Researcher: The starting design is an 83-residue minibinder against an RloB domain-containing protein from Bacteroides. How does it sit?

Target: MNILIDEKEAIFIKKKIDSARETYKPESIKLLFIAEAPPEEVKRFFYYEEVKDNDWLYLAIVKALCENESYNIAKIRANKKKILQKLQQDGIYLMDLCPIPLRWGIIAELHKDNFMQRLENEKAIDKSITNIILIKTNVYDCLYRELKDKQYMVQDKRIPFPSSGQQKRFADMMKKALKAIEYIPNKGVKEIKELVY

Starting binder: MKFEFDFSGLSEKNAQIARIVIAANPDDMLIEHDKYIERKKREGVSPEKVARLAEAKLEFLVARYKRNAQKIIRILEEKERAQ

The predicted pose of the binder on its target:
């Protein structure tokens, strides 16, 4: 079985993903999550309002920001658009190291220099970008040193992707990372807590 | 503007990977250039000086893009040699 995808398909996919992310981009980014790549099934992308099974990253981040693993998952899924808007209101944003899915044998680390260029361009127009949480061990290993050298406030321990079997460890490590940057929920996240009770 | 890169040191698969990775990144360059021009106009820079600054900025952005693309190719070449 030979799946050959050309550059035009990659650009098309990237444009769809970027458009969805831009819809929820804060005017001022107070907390930036950096993940590895959009999922191979793009309908499961963090910023797509349509809910699909295996939306692990979205659920895990919302639970961590709301400080309680026992929140109602069905309500978190049912209110995704409102929740994304409230994350935007509080300056919470997510970028990916690799701007397209990891199909075709692509190694996310190939995008390091281009990603750092994208991040520094955002920093040049939004000086508030300081607090960064790196998600997945390879993203941390790829970016941590350069981000620290450039004076970003980055969590100092690896955080795994919140896949099956890793959800509790993700939650524990994320709680510590949020505490270390002295994260305080603002109006948007406080309203999310009310939506998902 | 078209950019040519030498993929001849790569397998067909890795050459395709390189093309996809390189193609996925140029949009940021054009957006950065447009924003740079807008900022200089808001700062009150004369139209003649904006044109010169825009040209120099584009040359810088193009050079950086080419350097990043060449680095991607070298990384993949090194991985093939390690196999």
């Amino acid at each position: 079985m030979n799946i050959l995808i050309d550059e035009k398909e990659a650009i098309f996919i990237k444009k769809k993903i970027d458009s969805a992310r831009e819809t929820y981009k804060p005017e001022s980014i107070k907390l930036l999550f950096i993940a590895e790549a959009p999922p191979e099934e793009v309908k499961r992308f963090f910023y797509y309002e349509e809910v699909k099974d295996n939306d692990w990253l979205y659920l895990a981040i919302v639970k961590a920001l709301c400080e309680n693993e026992s929140y109602n998952i069905a309500k978190i899924r049912a209110n995704k658009k409102k929740i994304l808007q409230k994350l935007q209101q509080d300056g919470i944003y997510l970028m990916d190291l690799c701007p397209i899915p990891l199909r075709w044998g692509i190694i996310a680390e190939l995008h390091k220099d281009n990603f750092m260029q994208r991040l520094e361009n955002e920093k040049a127009i939004d000086k508030s970008i300081t607090n960064i949480i790196l998600i997945k061990t390879n993203v941390y290993d790829c970016l941590y040193r350069e981000l620290k050298d450039k004076q970003y406030m980055v969590q100092d321990k690896r955080i795994p992707f919140p896949s099956s079997g890793q959800q509790k460890r993700f939650a524990d490590m994320m709680k510590k990372a949020l505490k270390a940057i002295e994260y305080i929920p603002n109006k948007g996240v406080k309203e999310i807590k009310e939506l998902v009770y | 503007m078209k950019f040519e890169f030498d993929f001849s040191g790569l397998s067909e698969k890795n050459a395709q990977i390189a093309r996809i990775v390189i193609a996925a990144n140029p949009d940021d360059m054009l957006i950065e250039h447009d924003k740079y021009i807008e900022r200089k106009k808001r700062e009150g820079v004369s139209p003649e000086k904006v044109a010169r600054l825009a040209e120099a900025k584009l040359e810088f952005l193009v050079a950086r893009y080419k350097r990043n693309a060449q680095k991607i190719i070298r990384i993949l070449e090194e991985k093939e040699r390690a196999q």

Modeller: Its first helix lies across the target's N-terminal residues and Ile100, reaching Arg118 and Asn121. Its second follows the target from Ile107 to Gln117. All structures and binding changes here are computed, with no measurement to confirm them.

Researcher: In the binder, are lysine 13 to methionine and arginine 64 to valine favourable?

Modeller: They look neutral in the prediction, so the starting design remains the incumbent, our best so far. Val64 still meets target Gln117 but cannot hydrogen-bond as arginine did. Neither residue at 13 makes steady contact.

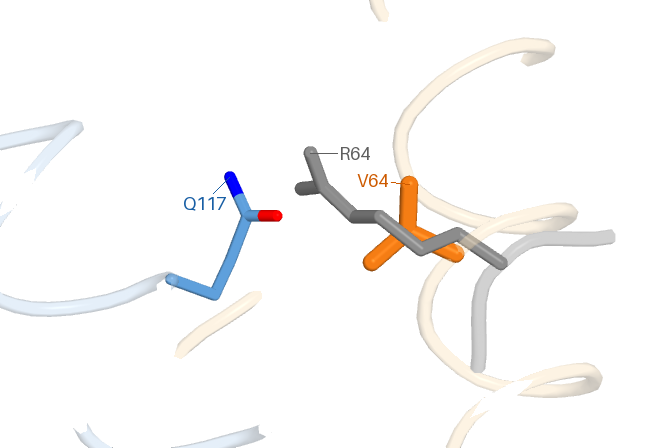
Arginine 64 to valine beside target Gln117, with old side chains gray, new ones orange and target residues blue. Throughout, dashed lines are the polar contacts of just the one model drawn; the text counts only contacts that most of the models share.

Researcher: Arginine 19 to glutamine with alanine 23 to leucine: worth it?

Modeller: Probably not; binding is predicted to fall. Gln19 lets go of target Glu7, and Leu23, though larger, loses target Ile11. Removing a positive charge near that glutamate may contribute.

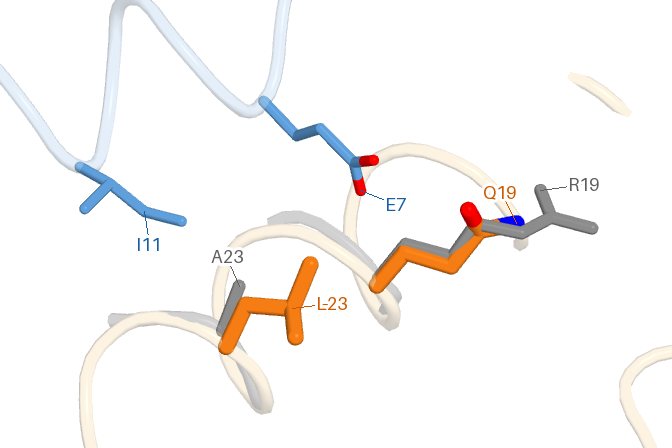
Alanine 23 to leucine and arginine 19 to glutamine, with target Glu7 and Ile11.

Researcher: Do lysine 13 to arginine and asparagine 68 to threonine cost affinity?

Modeller: No, predicted affinity rises, making this the incumbent. Arg13 reaches target Trp104, whose ring can suit arginine's flat end. Thr68 gives up a hydrogen bond to target Asn114, so the new contact is a plausible but unisolated cause.

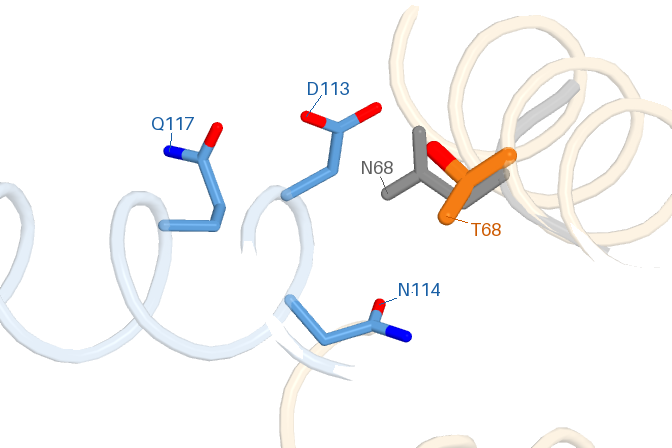
Asparagine 68 to threonine, with target Asp113, Asn114 and Gln117.

Researcher: Which binds more tightly, the incumbent or a variant with arginine 19 to lysine and glutamate 32 to leucine?

Modeller: They model as equivalent, so the incumbent stays. Lys19 sits closer against target Glu7, while Leu32 trades a hydrogen bond with target Asn121 for simple packing.

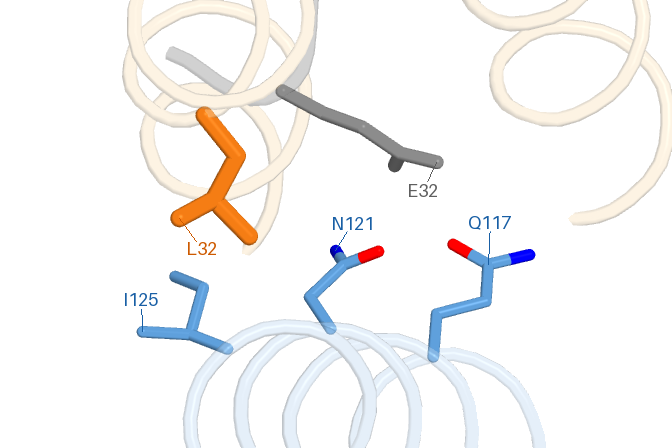
Glutamate 32 to leucine, with target Gln117, Asn121 and Ile125.

Researcher: Are lysine 35 to methionine and arginine 64 to glutamine bad news?

Modeller: Yes, predicted binding weakens. Met35 only grazes target Ile125, where lysine rested. Gln64 retains the hydrogen bond to target Gln117, and polar contacts appear elsewhere, so the contacts explain the decline poorly.

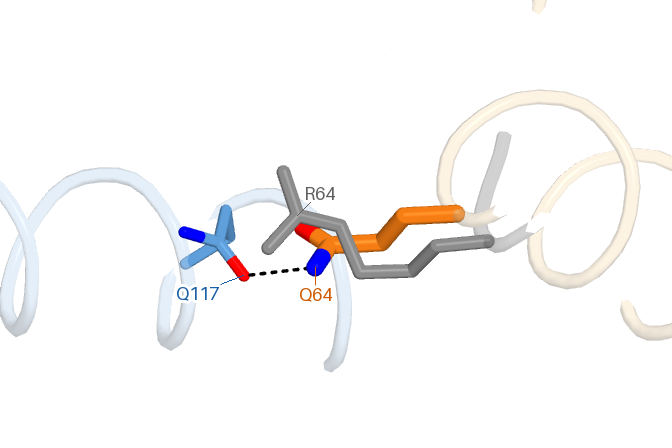
Arginine 64 to glutamine beside target Gln117.

Researcher: How do isoleucine 20 to valine and glutamate 32 to histidine stack up?

Modeller: Ahead in the prediction, and both carry forward. The smaller Val20 adds target Asp6 and Trp104 to its contacts with Ile5 and Glu7, perhaps by seating the helix closer. His32 keeps the hydrogen bond to target Asn121 and packs there too.

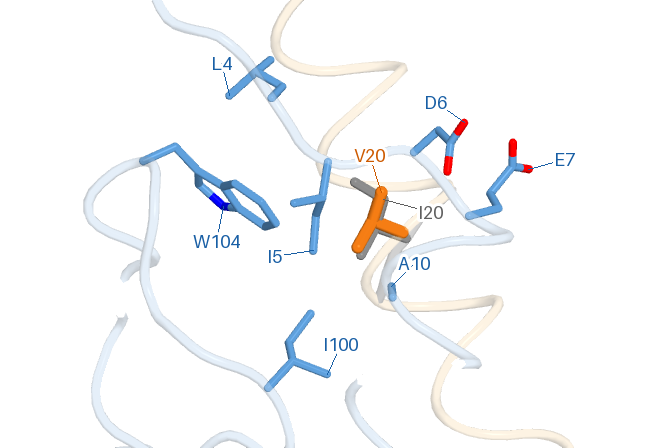
Isoleucine 20 to valine, with target Ile5, Asp6, Glu7 and Trp104.

Researcher: Are glutamine 16 to asparagine, valine 20 to serine, alanine 23 to aspartate and alanine 24 to phenylalanine favourable together?

Modeller: Strongly unfavourable, by prediction. Ser20 retains only target Ile5, and Asp23 puts negative charge beside target Glu7. Lost packing and repulsion probably outweigh Asn16 settling on target Leu4 and Phe24 reaching target Ala10, Ile11 and Ile100.

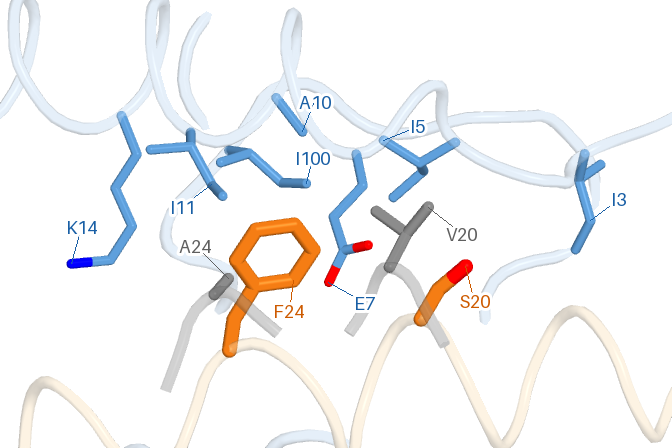
Alanine 24 to phenylalanine and valine 20 to serine, with target Ile5, Glu7, Ala10, Ile11 and Ile100.

Researcher: Is aspartate 28 to glutamate with isoleucine 75 to alanine worthwhile?

Modeller: Probably not; weaker binding is expected. Glu28 keeps the salt bridge to target Arg118 but loses the one to Lys14. Ala75 is too short to cover target Glu109 and Leu110. Either loss could matter.

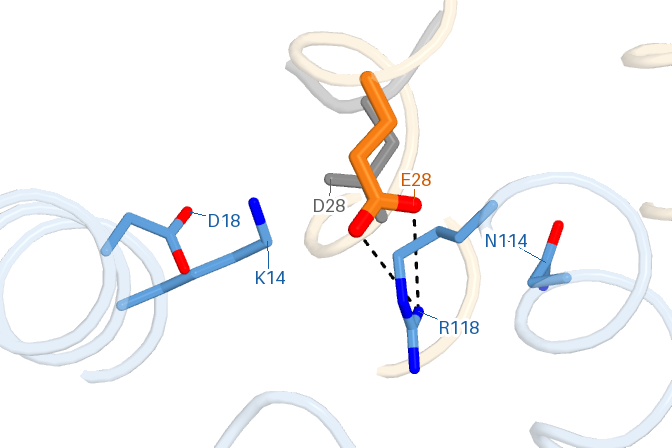
Aspartate 28 to glutamate, with target Lys14, Asp18 and Arg118.

Researcher: Is affinity lost with valine 21 to isoleucine and lysine 35 to glutamine?

Modeller: No, a gain is predicted, and this becomes the incumbent. Ile21's extra carbon reaches target Leu110 as well as His111. Gln35 removes a positive charge near target Lys25, hydrogen-bonds to target Asn121 and rests on Ile125.

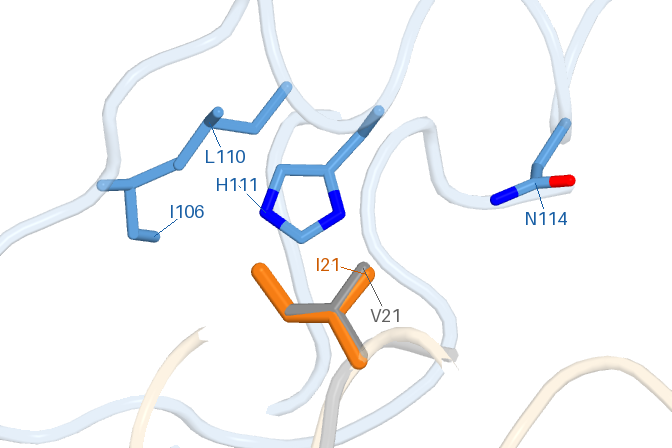
Valine 21 to isoleucine, with target Leu110 and His111.

Researcher: Compare the incumbent with glutamate 4 to aspartate, alanine 24 to tyrosine, arginine 42 to lysine and alanine 56 to glutamate.

Modeller: The variant is predicted to bind more tightly and takes over. Ala24 only brushed target Lys14; tyrosine packs against target Lys14, Pro99, Ile100, His111 and Asn114, and hydrogen-bonds to His111. The other substitutions make no steady contact, so the ring is the likeliest contributor, though it isn't tested alone.

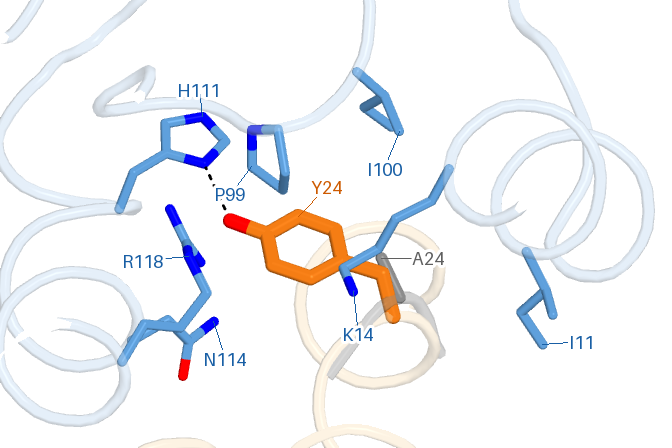
Alanine 24 to tyrosine, with target Lys14, Pro99, Ile100, His111 and Asn114.

Researcher: Do valine 20 to histidine, histidine 32 to threonine, arginine 64 to threonine and leucine 76 to valine hurt?

Modeller: Yes, predicted binding drops sharply. His20 shifts from target Asp6 to Glu7 and Trp104, and binder Gln16 loses its hydrogen bond to target Ile5's backbone, suggesting crowding. Thr64 forfeits a salt bridge with target Glu120, and Val76 scarcely reaches target Leu110. Thr32 still meets target Asn121.

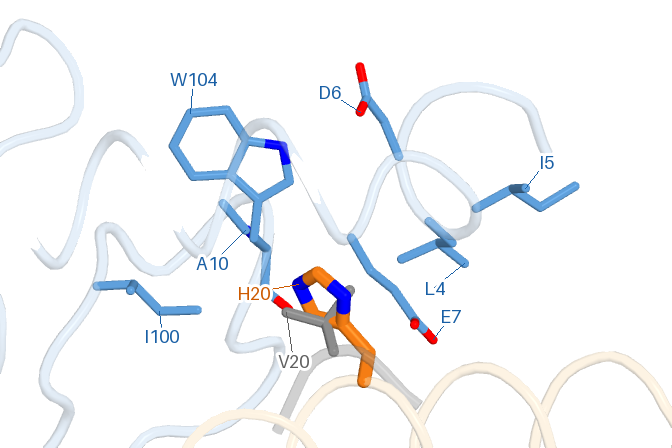
Valine 20 to histidine, with target Ile5, Asp6, Glu7 and Trp104.

Researcher: Where do arginine 13 to glutamate and lysine 71 to glycine stand against the incumbent?

Modeller: Roughly level in the prediction, so neither is kept. Glu13 moves from target Leu4 and Trp104 to Met1 and Ile3. Gly71 abandons the salt bridge to target Asp113, which may be dispensable or offset by a new one between binder Asp27 and target Lys14.

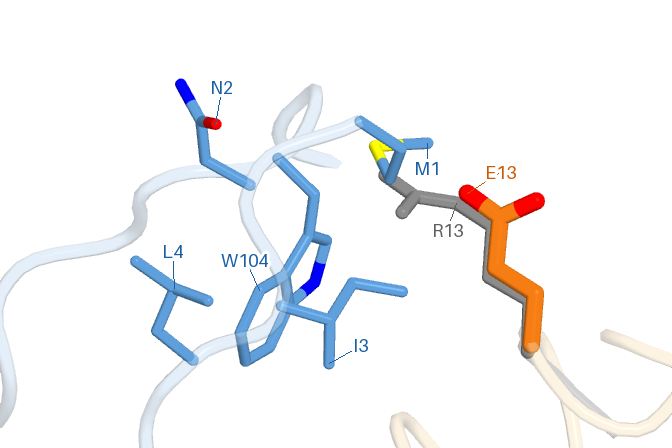
Arginine 13 to glutamate, with target Met1, Ile3, Leu4 and Trp104.

Researcher: Are arginine 13 to lysine and glutamine 16 to asparagine favourable or unfavourable?

Modeller: Neither; predicted binding holds, as does the incumbent. Lys13 leaves target Trp104. The shorter Asn16 loses a hydrogen bond to target Glu7 but preserves the one to Ile5's backbone, so either amide seems to serve.

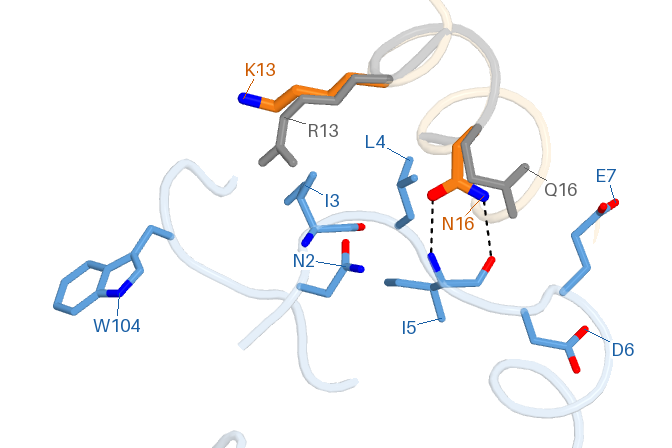
Glutamine 16 to asparagine and arginine 13 to lysine, with target Leu4, Ile5, Glu7 and Trp104.

Researcher: Isoleucine 17 to leucine with proline 26 to glutamine: worth making?

Modeller: Probably; a gain is predicted, and both are kept. Leu17 switches from target Trp104 to Leu4. Gln26 makes no steady contact, but removing proline may relax the helix, as binder Ala23 and Asp27 now meet target Ile11.

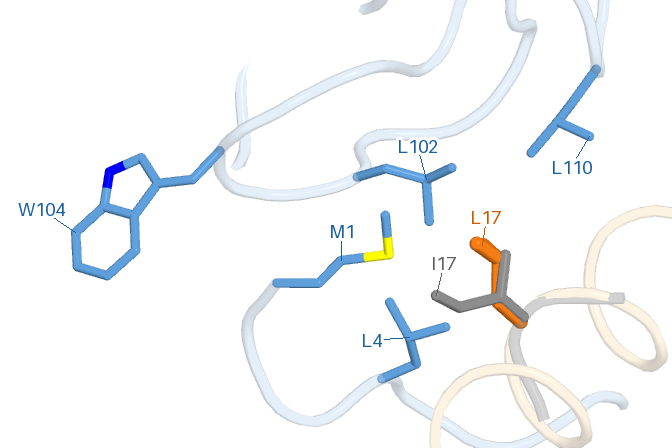
Isoleucine 17 to leucine, with target Leu4 and Trp104.

Researcher: Does affinity suffer with isoleucine 72 to threonine and leucine 76 to isoleucine?

Modeller: No, modelled affinity is preserved, and the incumbent stands. Position 72 only skims target Leu110 either way, while Ile76 supplies much the same hydrophobic cover there as leucine.

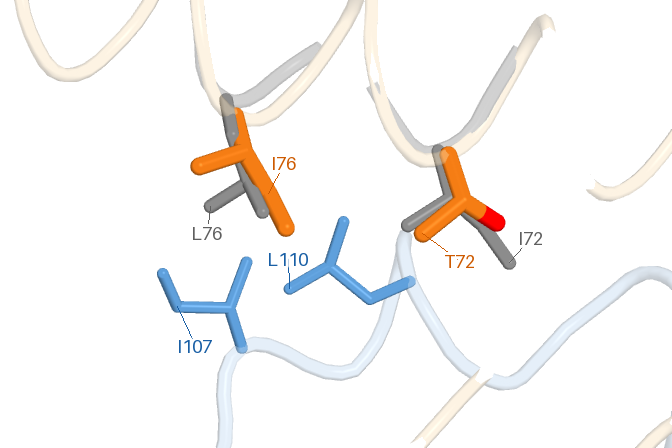
Leucine 76 to isoleucine and isoleucine 72 to threonine, with target Ile107 and Leu110.

Researcher: Which is tighter, the incumbent or lysine 71 to arginine with lysine 79 to asparagine?

Modeller: They are predicted to be equivalent, so nothing changes. Arg71 forms salt bridges with target Glu109 as well as Asp113, while Asn79 largely withdraws from target Ile107. These may cancel, or both may matter little.

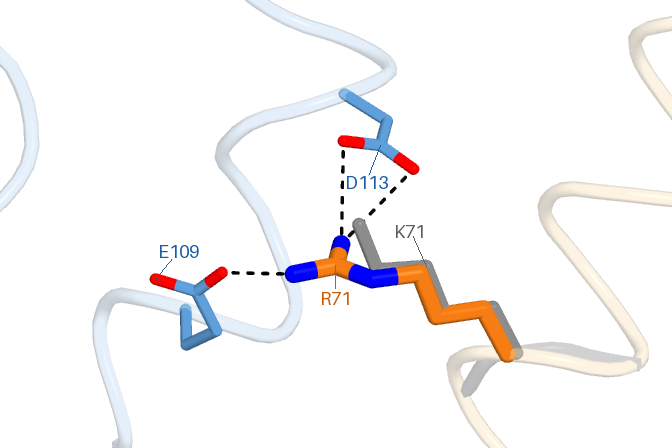
Lysine 71 to arginine, with target Glu109 and Asp113.

Researcher: Is it bad news to combine arginine 19 to lysine, valine 20 to isoleucine, tyrosine 24 to alanine and alanine 63 to lysine?

Modeller: Neither good nor bad, by prediction; the incumbent remains. Ala24 keeps only target Lys14 and Ile100, and Lys19 loses the salt bridge to target Glu7. Ile20 moves from target Asp6 to Ile5 and Glu7, and position 63 stays clear. The contacts don't explain this tolerance, which cautions against calling Tyr24 essential.

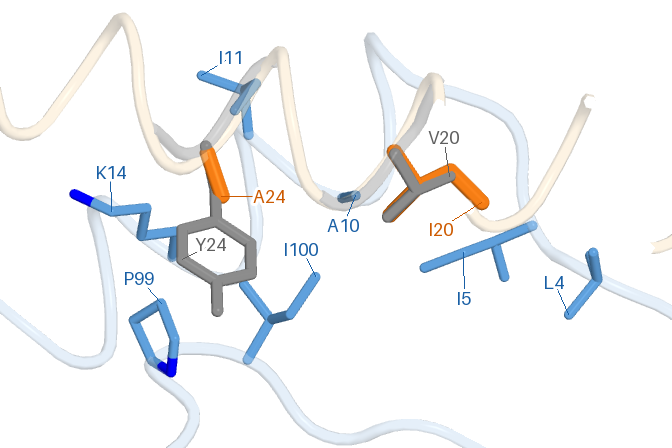
Tyrosine 24 to alanine and valine 20 to isoleucine, with target Ile5, Lys14, Pro99 and Ile100.

Researcher: Which design is best overall?

Modeller: The incumbent that gained Leu17 and Gln26. Its interface is confidently modelled, and its predicted binding is far better than the start's.

Final binder: MKFDFDFSGLSERNAQLARVIIAYNQDDMLIHHDQYIERKKKEGVSPEKVARLAEEKLEFLVARYKRTAQKIIRILEEKERAQ

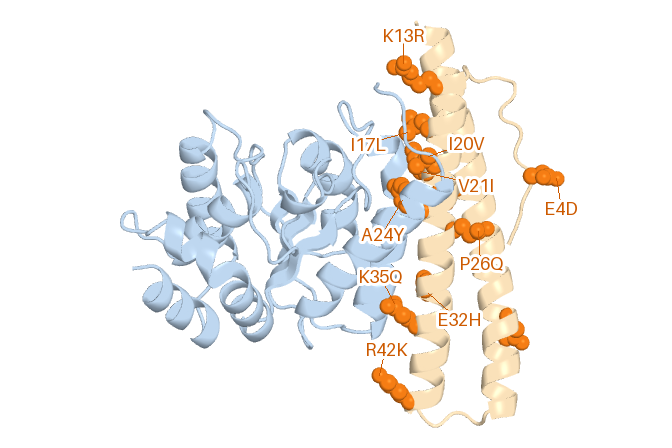
The whole final complex, target pale blue and binder pale orange, with side chains that differ from the start as orange spheres.

Researcher: What does this target want from a binder?

Modeller: The predictions favour aliphatic side chains at binder positions 17, 20 and 21, against the target's N-terminal stretch, Leu110 and His111, and large aliphatics at 75 and 76 over target Leu110. Position 23 suits alanine, while 24 accommodates tyrosine without clearly requiring it.

Around that core, they favour an amide at 16 for target Ile5's backbone, a positive residue at 19 near target Glu7, aspartate at 28 between target Lys14 and Arg118, and histidine at 32 and glutamine at 35 by target Asn121. Positions 13 and 71 appear tolerant.

They argue against serine or histidine at 20, bulk or negative charge at 23, and shortening 75 or 76. Each of those comes with other substitutions, so the individual blame remains an inference.